Substitutions in a minibinder against twitching motility protein PilT

The target is twitching motility protein PilT from Actinomycetota.

Target sequence: MTYLLDTHALVWALTAPEKLSARAREVITDLGNELAVSAASAWELSTKVRLGKWPEADLLLDGFAAHVRRLRAAPLAISIDDSLAAGRLAWVHRDPFDRMLVAQAASRGITIITMDRAIADYAVSTLW

Starting sequence of the 65-residue binder: NIDFSKLSEEEKEALHSEMMGEFFDMYVDFLEENDEDDEEGKEAIEAFEDMMNDMMLSFAEALLQ

Modelled complex:
């Protein structure tokens, strides 16, 4: 199965695995699963670290691609089609990073690993 | 500037990726100047997010005309 990590799940998988649910941790560590990490998460991470809102993630900005490879996660670029899908979501949620993650997951038929209730309540497959 | 109809599919995706980075950088700069816990700041952030989501959609549409 292929899973898209949301930004918090990505950070916790790399820095604080005890903050993941038991189910999320099992999925992330199972070598039979494929993981994806969106470029939108790279931008969200750099944003929140720069704003001082996520200091524990600061060390991940250096060598971000290597950290993603350490998780065995595939990087997922933001395509033109992804931006169309994100902009057209019938969703009142405004956060552009969340809209992009949801659009990318929905268009690929993959599950997002997230604890975010707004994402879980939208018509997209989620796991926590 | 750039005539999008003359770009290859690969060039369109590269330009799109570059512009997405610029859109996200503008969002970060805006968030640095506005406090989401303040009522006026929250309203400003929501208005900016609406505008930015519209700009991102419009740019993608223009690339695919």
């Amino acid at each position: 199965m292929t899973y898209l990590l949301d930004t918090h799940a990505l950070v916790w998988a790399l820095t604080a695995p005890e903050k993941l649910s038991a189910r999320a941790r099992e999925v992330i560590t199972d070598l039979g699963n494929e993981l994806a990490v969106s470029a939108a998460s790279a931008w969200e991470l750099s944003t929140k670290v720069r704003l001082g809102k996520w200091p524990e993630a600061d060390l991940l900005l250096d060598g971000f691609a290597a950290h993603v490879r350490r998780l065995r996660a595939a990087p997922l670029a933001i395509s033109i089609d992804d931006s169309l899908a994100a902009g057209r979501l019938a969703w009142v949620h405004r956060d552009p990073f969340d809209r992009m993650l949801v659009a990318q997951a929905a268009s690929r038929g993959i599950t997002i690993i997230t604890m975010d209730r707004a994402i879980a309540d939208y018509a997209v497959s989620t796991l926590w | 500037n750039i005539d999008f109809s003359k770009l290859s599919e690969e060039e369109k995706e590269a330009l799109h990726s570059e512009m997405m980075g610029e859109f996200f950088d503008m969002y970060v700069d805006f968030l640095e100047e506005n406090d989401e816990d303040d009522e006026e700041g929250k309203e400003a952030i929501e208005a900016f997010e609406d505008m930015m989501n519209d700009m991102m959609l419009s740019f993608a549409e223009a690339l695919l005309q």

All structures and effects on binding described here are computed, and none has been tested by experiment.

The first mutant, E13→W, gives a large predicted loss of binding relative to the starting design. In the binder's first helix, E13 lies against target S79 and I80 and hydrogen-bonds to the I80 backbone. Tryptophan keeps only the S79 contact, and binder L64 also loses touch with target L84. A bulky ring that cannot accept a hydrogen bond as glutamate does probably fits this site poorly.

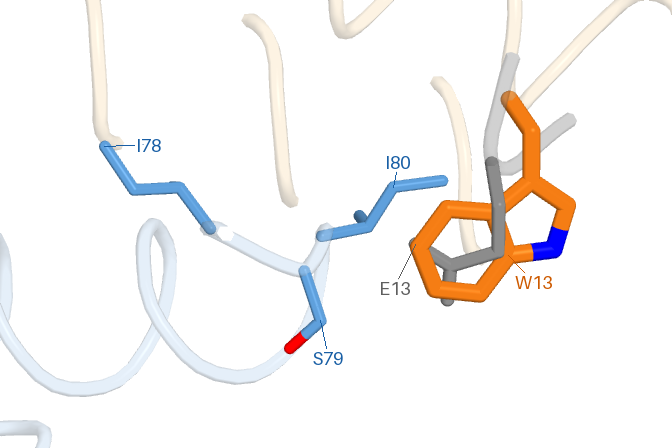
E13→W beside target I78, S79 and I80, with the old side chain in gray, the new one in orange and target residues in blue. The close-ups each come from a single predicted structure, whose polar contacts are dashed; some don't hold up in repeat predictions, and the text doesn't count them.

With L31→Q + D50→Q + L64→Y, predicted binding is reduced. In the second helix, the neutral Q50 gives up the salt bridge that aspartate makes with target R94 and only grazes that residue. Y64 keeps the contacts with target I80 and L84 and adds a hydrogen bond to D81, while position 31 has no lasting contact in either form. Binder E49 also comes near the like-charged target D95. Poorer charge pairing may explain the result, although no substitution is isolated.

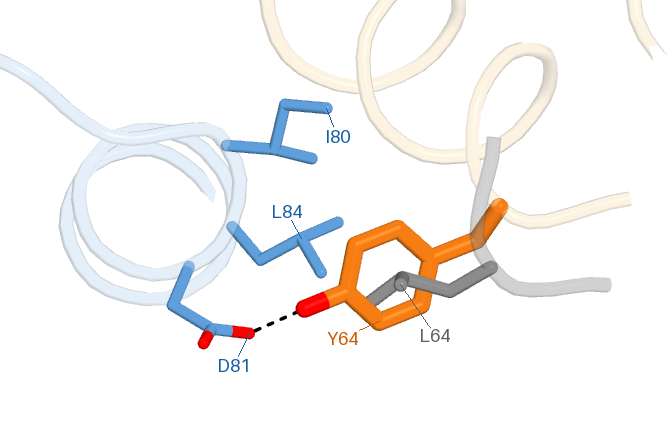
L64→Y with target I80, D81 and L84.

The mutant L31→W + E49→Q + A60→M ranks far lower than the starting design. Beforehand, binder E49 touches target R94, A60 rests on target L84, and L31 has no stable partner. The mutant cannot be placed reliably on the target, so its contacts offer no explanation. Crowding by either enlarged side chain is one possibility.

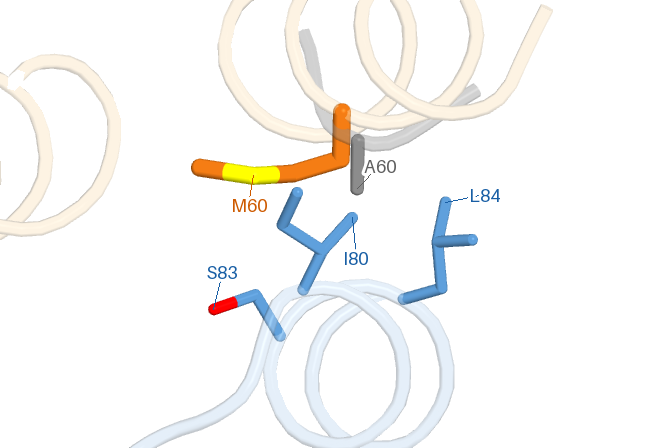
A60→M near target I80, S83 and L84.

Computed binding goes down for L31→M + E49→D. M31 reaches target L51, and the shorter D49 touches target D95 as well as R94, bringing two acidic residues together. Binder E46 shifts from target R94 to H93, to which binder D50 now hydrogen-bonds. The first helix loses the salt bridge from D29 to target R50 and the hydrogen bond from E13 to target I80. The new contacts apparently fail to offset this rearrangement.

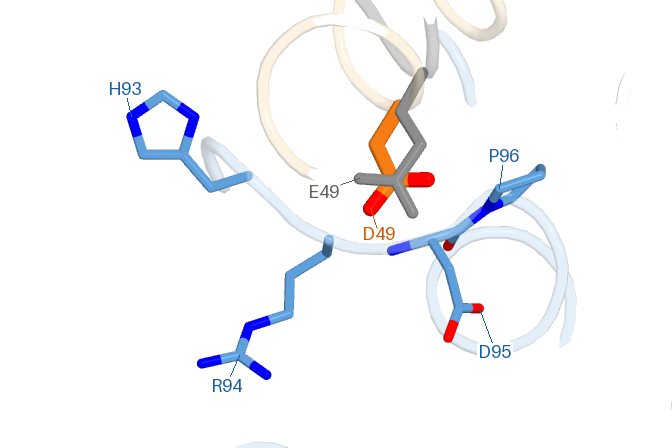
E49→D alongside target H93, R94, D95 and P96.

G21→L + D25→I + A60→L greatly reduces predicted binding. The hydrophobic groups added to the first helix find little to cover: L21, like glycine, scarcely reaches target W43, and position 25 still has no consistent contact. L60 touches target S83 in addition to L84, while binder H16 loses its packing on target S83 and E13 separates from target I80. The leucine at position 60 may be displacing its neighbors, but its effect cannot be separated from the others.

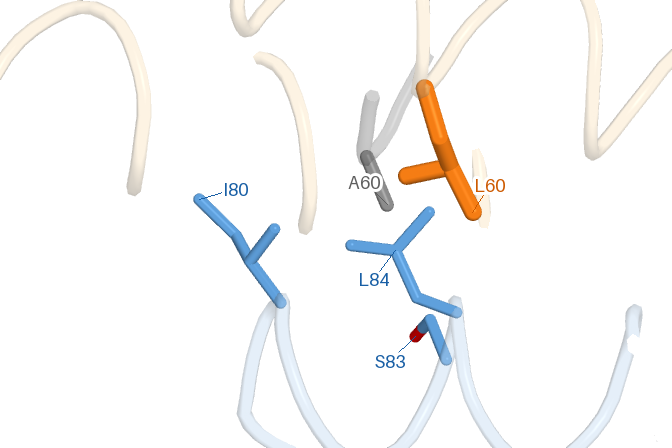
A60→L with target I80, S83 and L84.

A large predicted loss follows E13→Y + N53→V. Both original residues hydrogen-bond to the target backbone, E13 at I80 and N53 at R94. The modeled complex is too uncertain to show what replaces these contacts. Valine has no side-chain hydrogen-bonding group and tyrosine again puts a ring at position 13, so either could contribute.

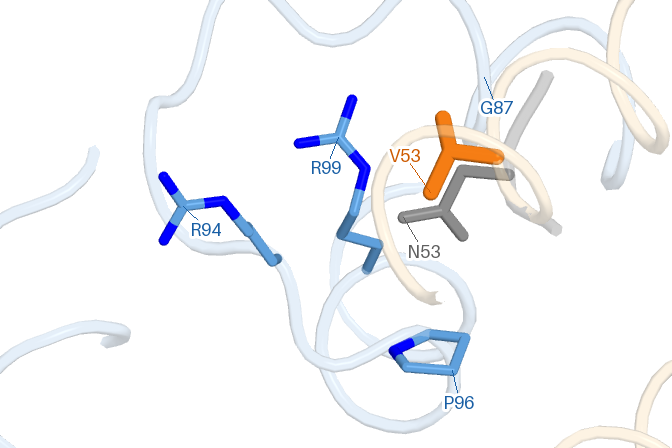
N53→V among target G87, R94, P96 and R99.

L57→K improves predicted binding, and this mutant replaces the starting sequence as the working design. In the second helix, leucine contacts target L84, G87 and R88, whereas lysine keeps only G87 and R88. Binder E49 gains contact with target P96 and A60 with target S83, although E13 loses its hydrogen bond to target I80 and F24 its contact with target I78. A flexible chain with a polar tip may let the helix settle differently. The contacts do not clearly explain the gain, particularly as lysine and the adjacent arginine are both positive.

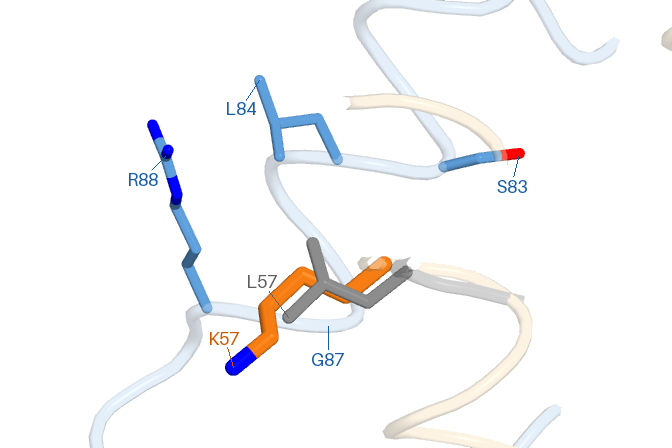
L57→K beside target S83, L84, G87 and R88.

Adding M20→L + G21→A yields a predicted gain, and both substitutions are carried forward. In the first helix, M20 only brushes target I78, S83 and M100 in the working design, whereas L20 packs against I78. The methyl group of A21 meets target W43, which glycine hardly reaches. Alanine also favors a helix more than glycine does. Closer hydrophobic packing and a steadier helix are plausible reasons, with the share of each substitution unknown.

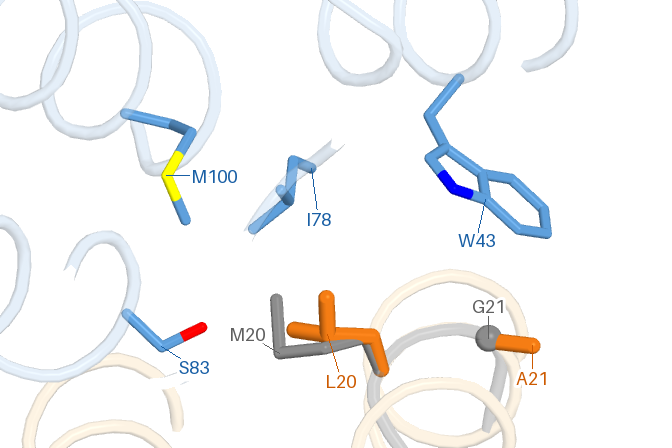
M20→L + G21→A with target W43, I78, S83 and M100.

E49→Q + A60→I is far inferior to the working design by the score. Q49 retains contact with target R94 but not P96, and I60 touches the same target S83 and L84 as alanine. Binder Y27 gains a hydrogen bond to target D95, but target R50 loses its packing with binder V28 and its salt bridges with D29 and E32. These distant changes suggest that the binder shifts, perhaps to accommodate the branched isoleucine.

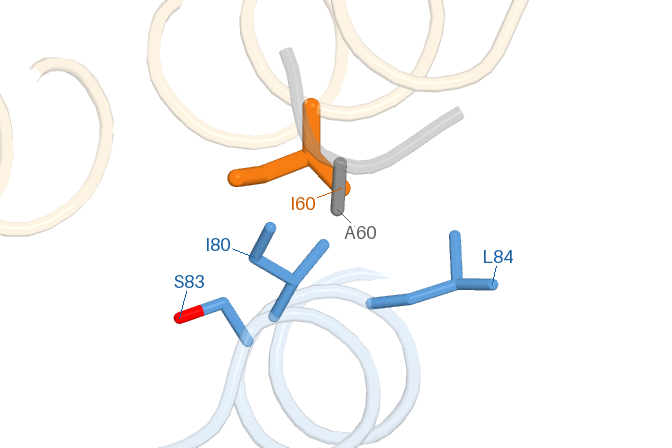
A60→I near target I80, S83 and L84.

For F24→R + K57→E, computed binding goes down. E57 forms a salt bridge with target R88, as the opposite charges would suggest. In the first helix, however, R24 keeps only target W43 of the W43 and F97 pair that phenylalanine contacts, and binder A21 comes away from W43. Placing a charge in this aromatic patch may cost more than the salt bridge returns, though neither substitution is examined alone.

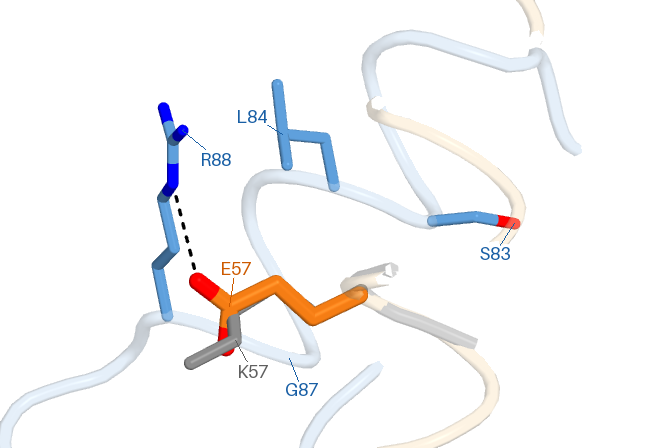
K57→E with target S83, L84, G87 and R88.

The single substitution N53→Y sharply reduces predicted binding. Tyrosine preserves a hydrogen bond to the backbone of target R94, adds one to that of D95, and lies against R94, P96 and R99. Meanwhile, target R94 loses its salt bridge with binder E46 and its packing with binder D50. The large ring seems to disturb the acidic residues around this arginine, so a side chain with more contacts need not make a better interface.

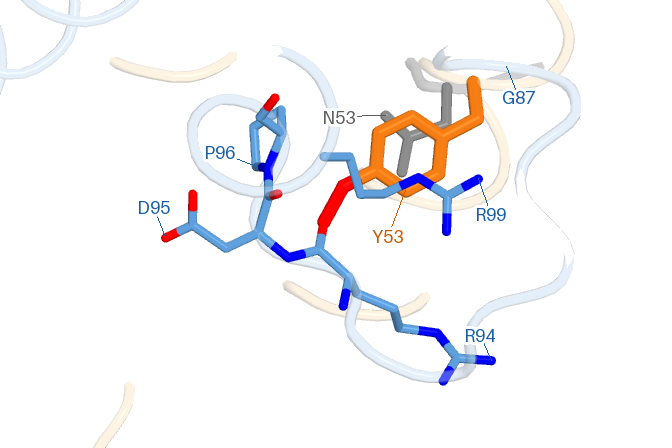
N53→Y among target G87, R94, D95, P96 and R99.

V28→N + A60→L ranks far lower than the working design. There, binder V28 sits against target T47, R50 and L51, and A60 against target S83 and L84. No dependable arrangement of the mutant complex emerges, which leaves the cause open. Asparagine is polar and a poor helix former, and leucine at position 60 has already accompanied a large predicted loss.

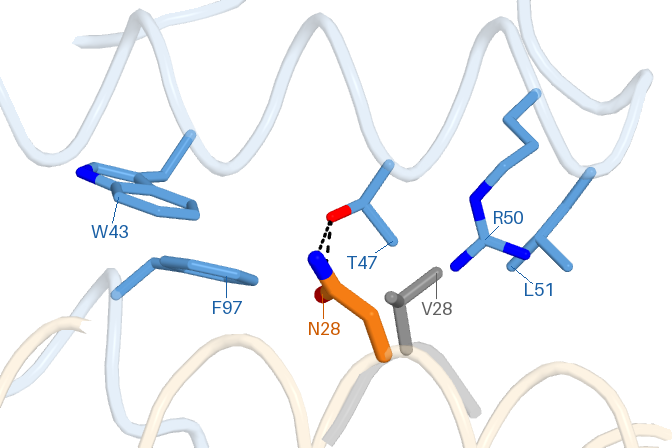
V28→N near target W43, T47, R50, L51 and F97.

Computed binding goes up with V28→A + E49→Q + M56→I, which becomes the working design. A28 stays on target T47 and R50 but no longer reaches L51. Q49 keeps the contacts with target R94 and P96, I56 keeps that with target S83, and binder E13 regains packing on target I80. These modest changes do not single out a cause. Alanine may stabilize the first helix, and glutamine removes a negative charge near target D95. Because E49→Q is tolerated here, A60→I is the likelier source of the loss when those two are paired.

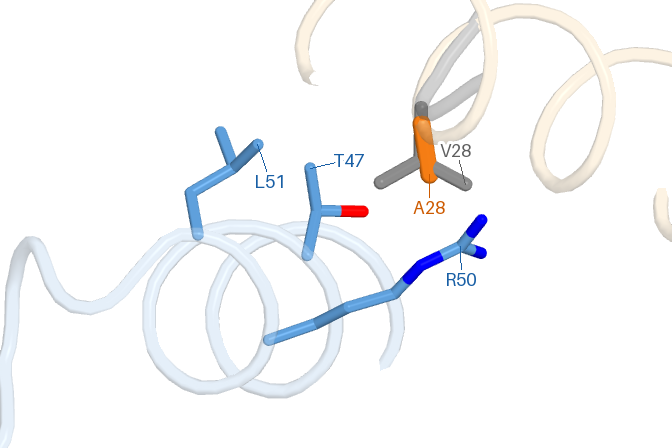
V28→A beside target T47, R50 and L51.

A60→R produces a large predicted loss. The alanine methyl group fits against target S83 and L84, whereas the arginine mutant has no trustworthy modeled position on the target. This substitution isolates position 60, and it agrees with the mutants that carry methionine, leucine or isoleucine there. Since charged and hydrophobic replacements fare alike, lack of room is the simplest inference.

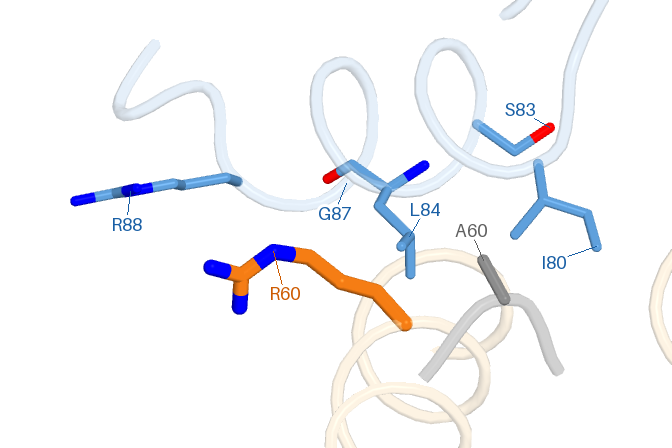
A60→R with target I80, S83, L84, G87 and R88.

Predicted binding is reduced in E13→Q + Q49→N. Q13 still touches target I80, and N49 still touches target R94 and P96. The losses lie elsewhere, between binder A28 and target T47 and between binder M52 and target P96. Removing the charge at position 13 or shortening the side chain at 49 could be responsible, and the contacts do not distinguish them.

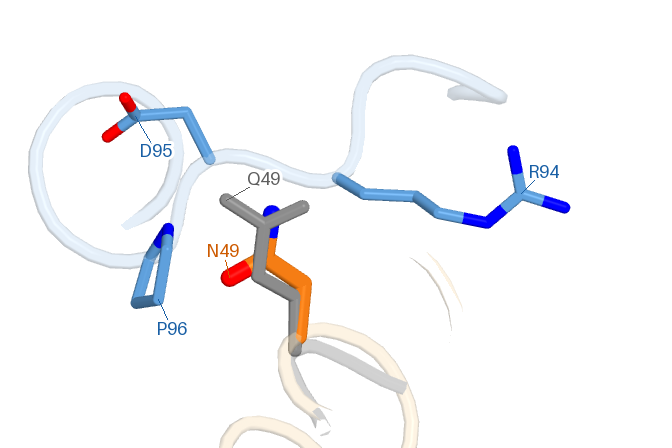
Q49→N alongside target R94, D95 and P96.

E46→D leaves predicted binding essentially unchanged, and the working design keeps glutamate. Either acid packs against target R94 from the second helix and forms a salt bridge with it. At this position the negative charge appears to matter more than the length of the side chain.

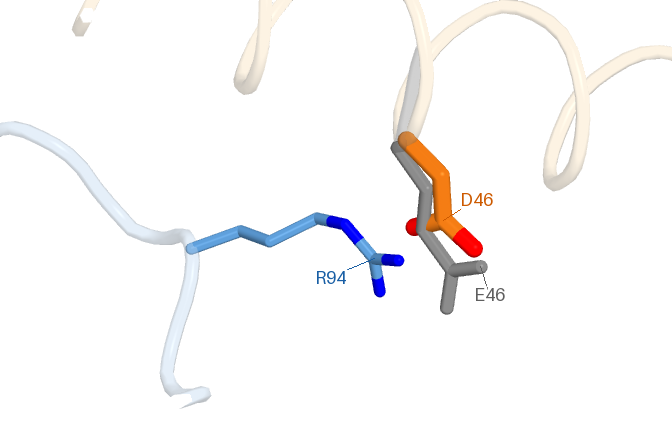
E46→D next to target R94.

With L31→F + E36→Q, computed binding falls steeply. F31 touches target L51, as leucine does in the working design. In the binder's loop, Q36 loses the salt bridge that glutamate makes with target K53 and is left with only marginal contact. Target T47 also exchanges its contact with binder A28 for one with Y27. The missing charge pair is a likely contributor, and the larger ring may add to the effect.

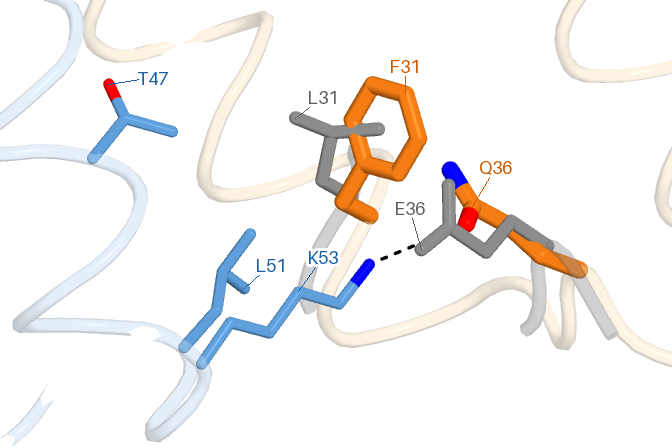
L31→F + E36→Q with target T47, L51 and K53.

The best design overall carries M20→L + G21→A + V28→A + E49→Q + M56→I + L57→K. It ranks far higher than the starting design in predicted binding, and its interface is modeled with confidence.

Final sequence: NIDFSKLSEEEKEALHSEMLAEFFDMYADFLEENDEDDEEGKEAIEAFQDMMNDMIKSFAEALLQ

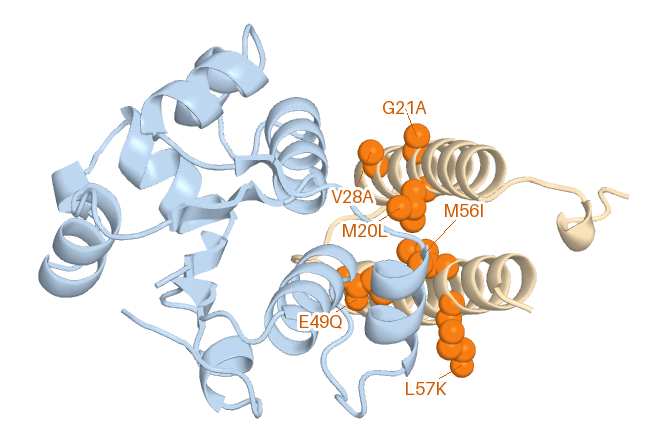
The whole final complex, with the target in pale blue, the binder in pale orange and side chains that differ from the start as orange spheres.

Against PilT, the predictions favor two helices with closely fitted nonpolar side chains. Binder L20 covers target I78, while A21, F24 and Y27 meet the surface formed by target W43, P96 and F97. Binder A28 and L31 lie along target T47, R50 and L51, and L63 and L64 cover the patch at target I80 and L84. Alanine is strongly preferred at position 60, opposite target S83 and L84. Lysine is favored over leucine at 57, whereas L20, A21, A28, Q49 and I56 are supported only in combination.

Around this packing, the favored design sets acidic side chains against the target's basic ones: binder D29 and E32 with R50, E36 with K53, E46 and D50 with R94, and E61 with R88. Aspartate serves about equally well at 46. Binder H16 hydrogen-bonds to target S83, and N53 to the backbone of target R94. The predictions argue against enlarging position 60 or placing aromatic rings at 13 or 53. Less directly, from combined substitutions, they also disfavor neutralizing E36 or D50, shortening residue 49 and replacing F24 with arginine.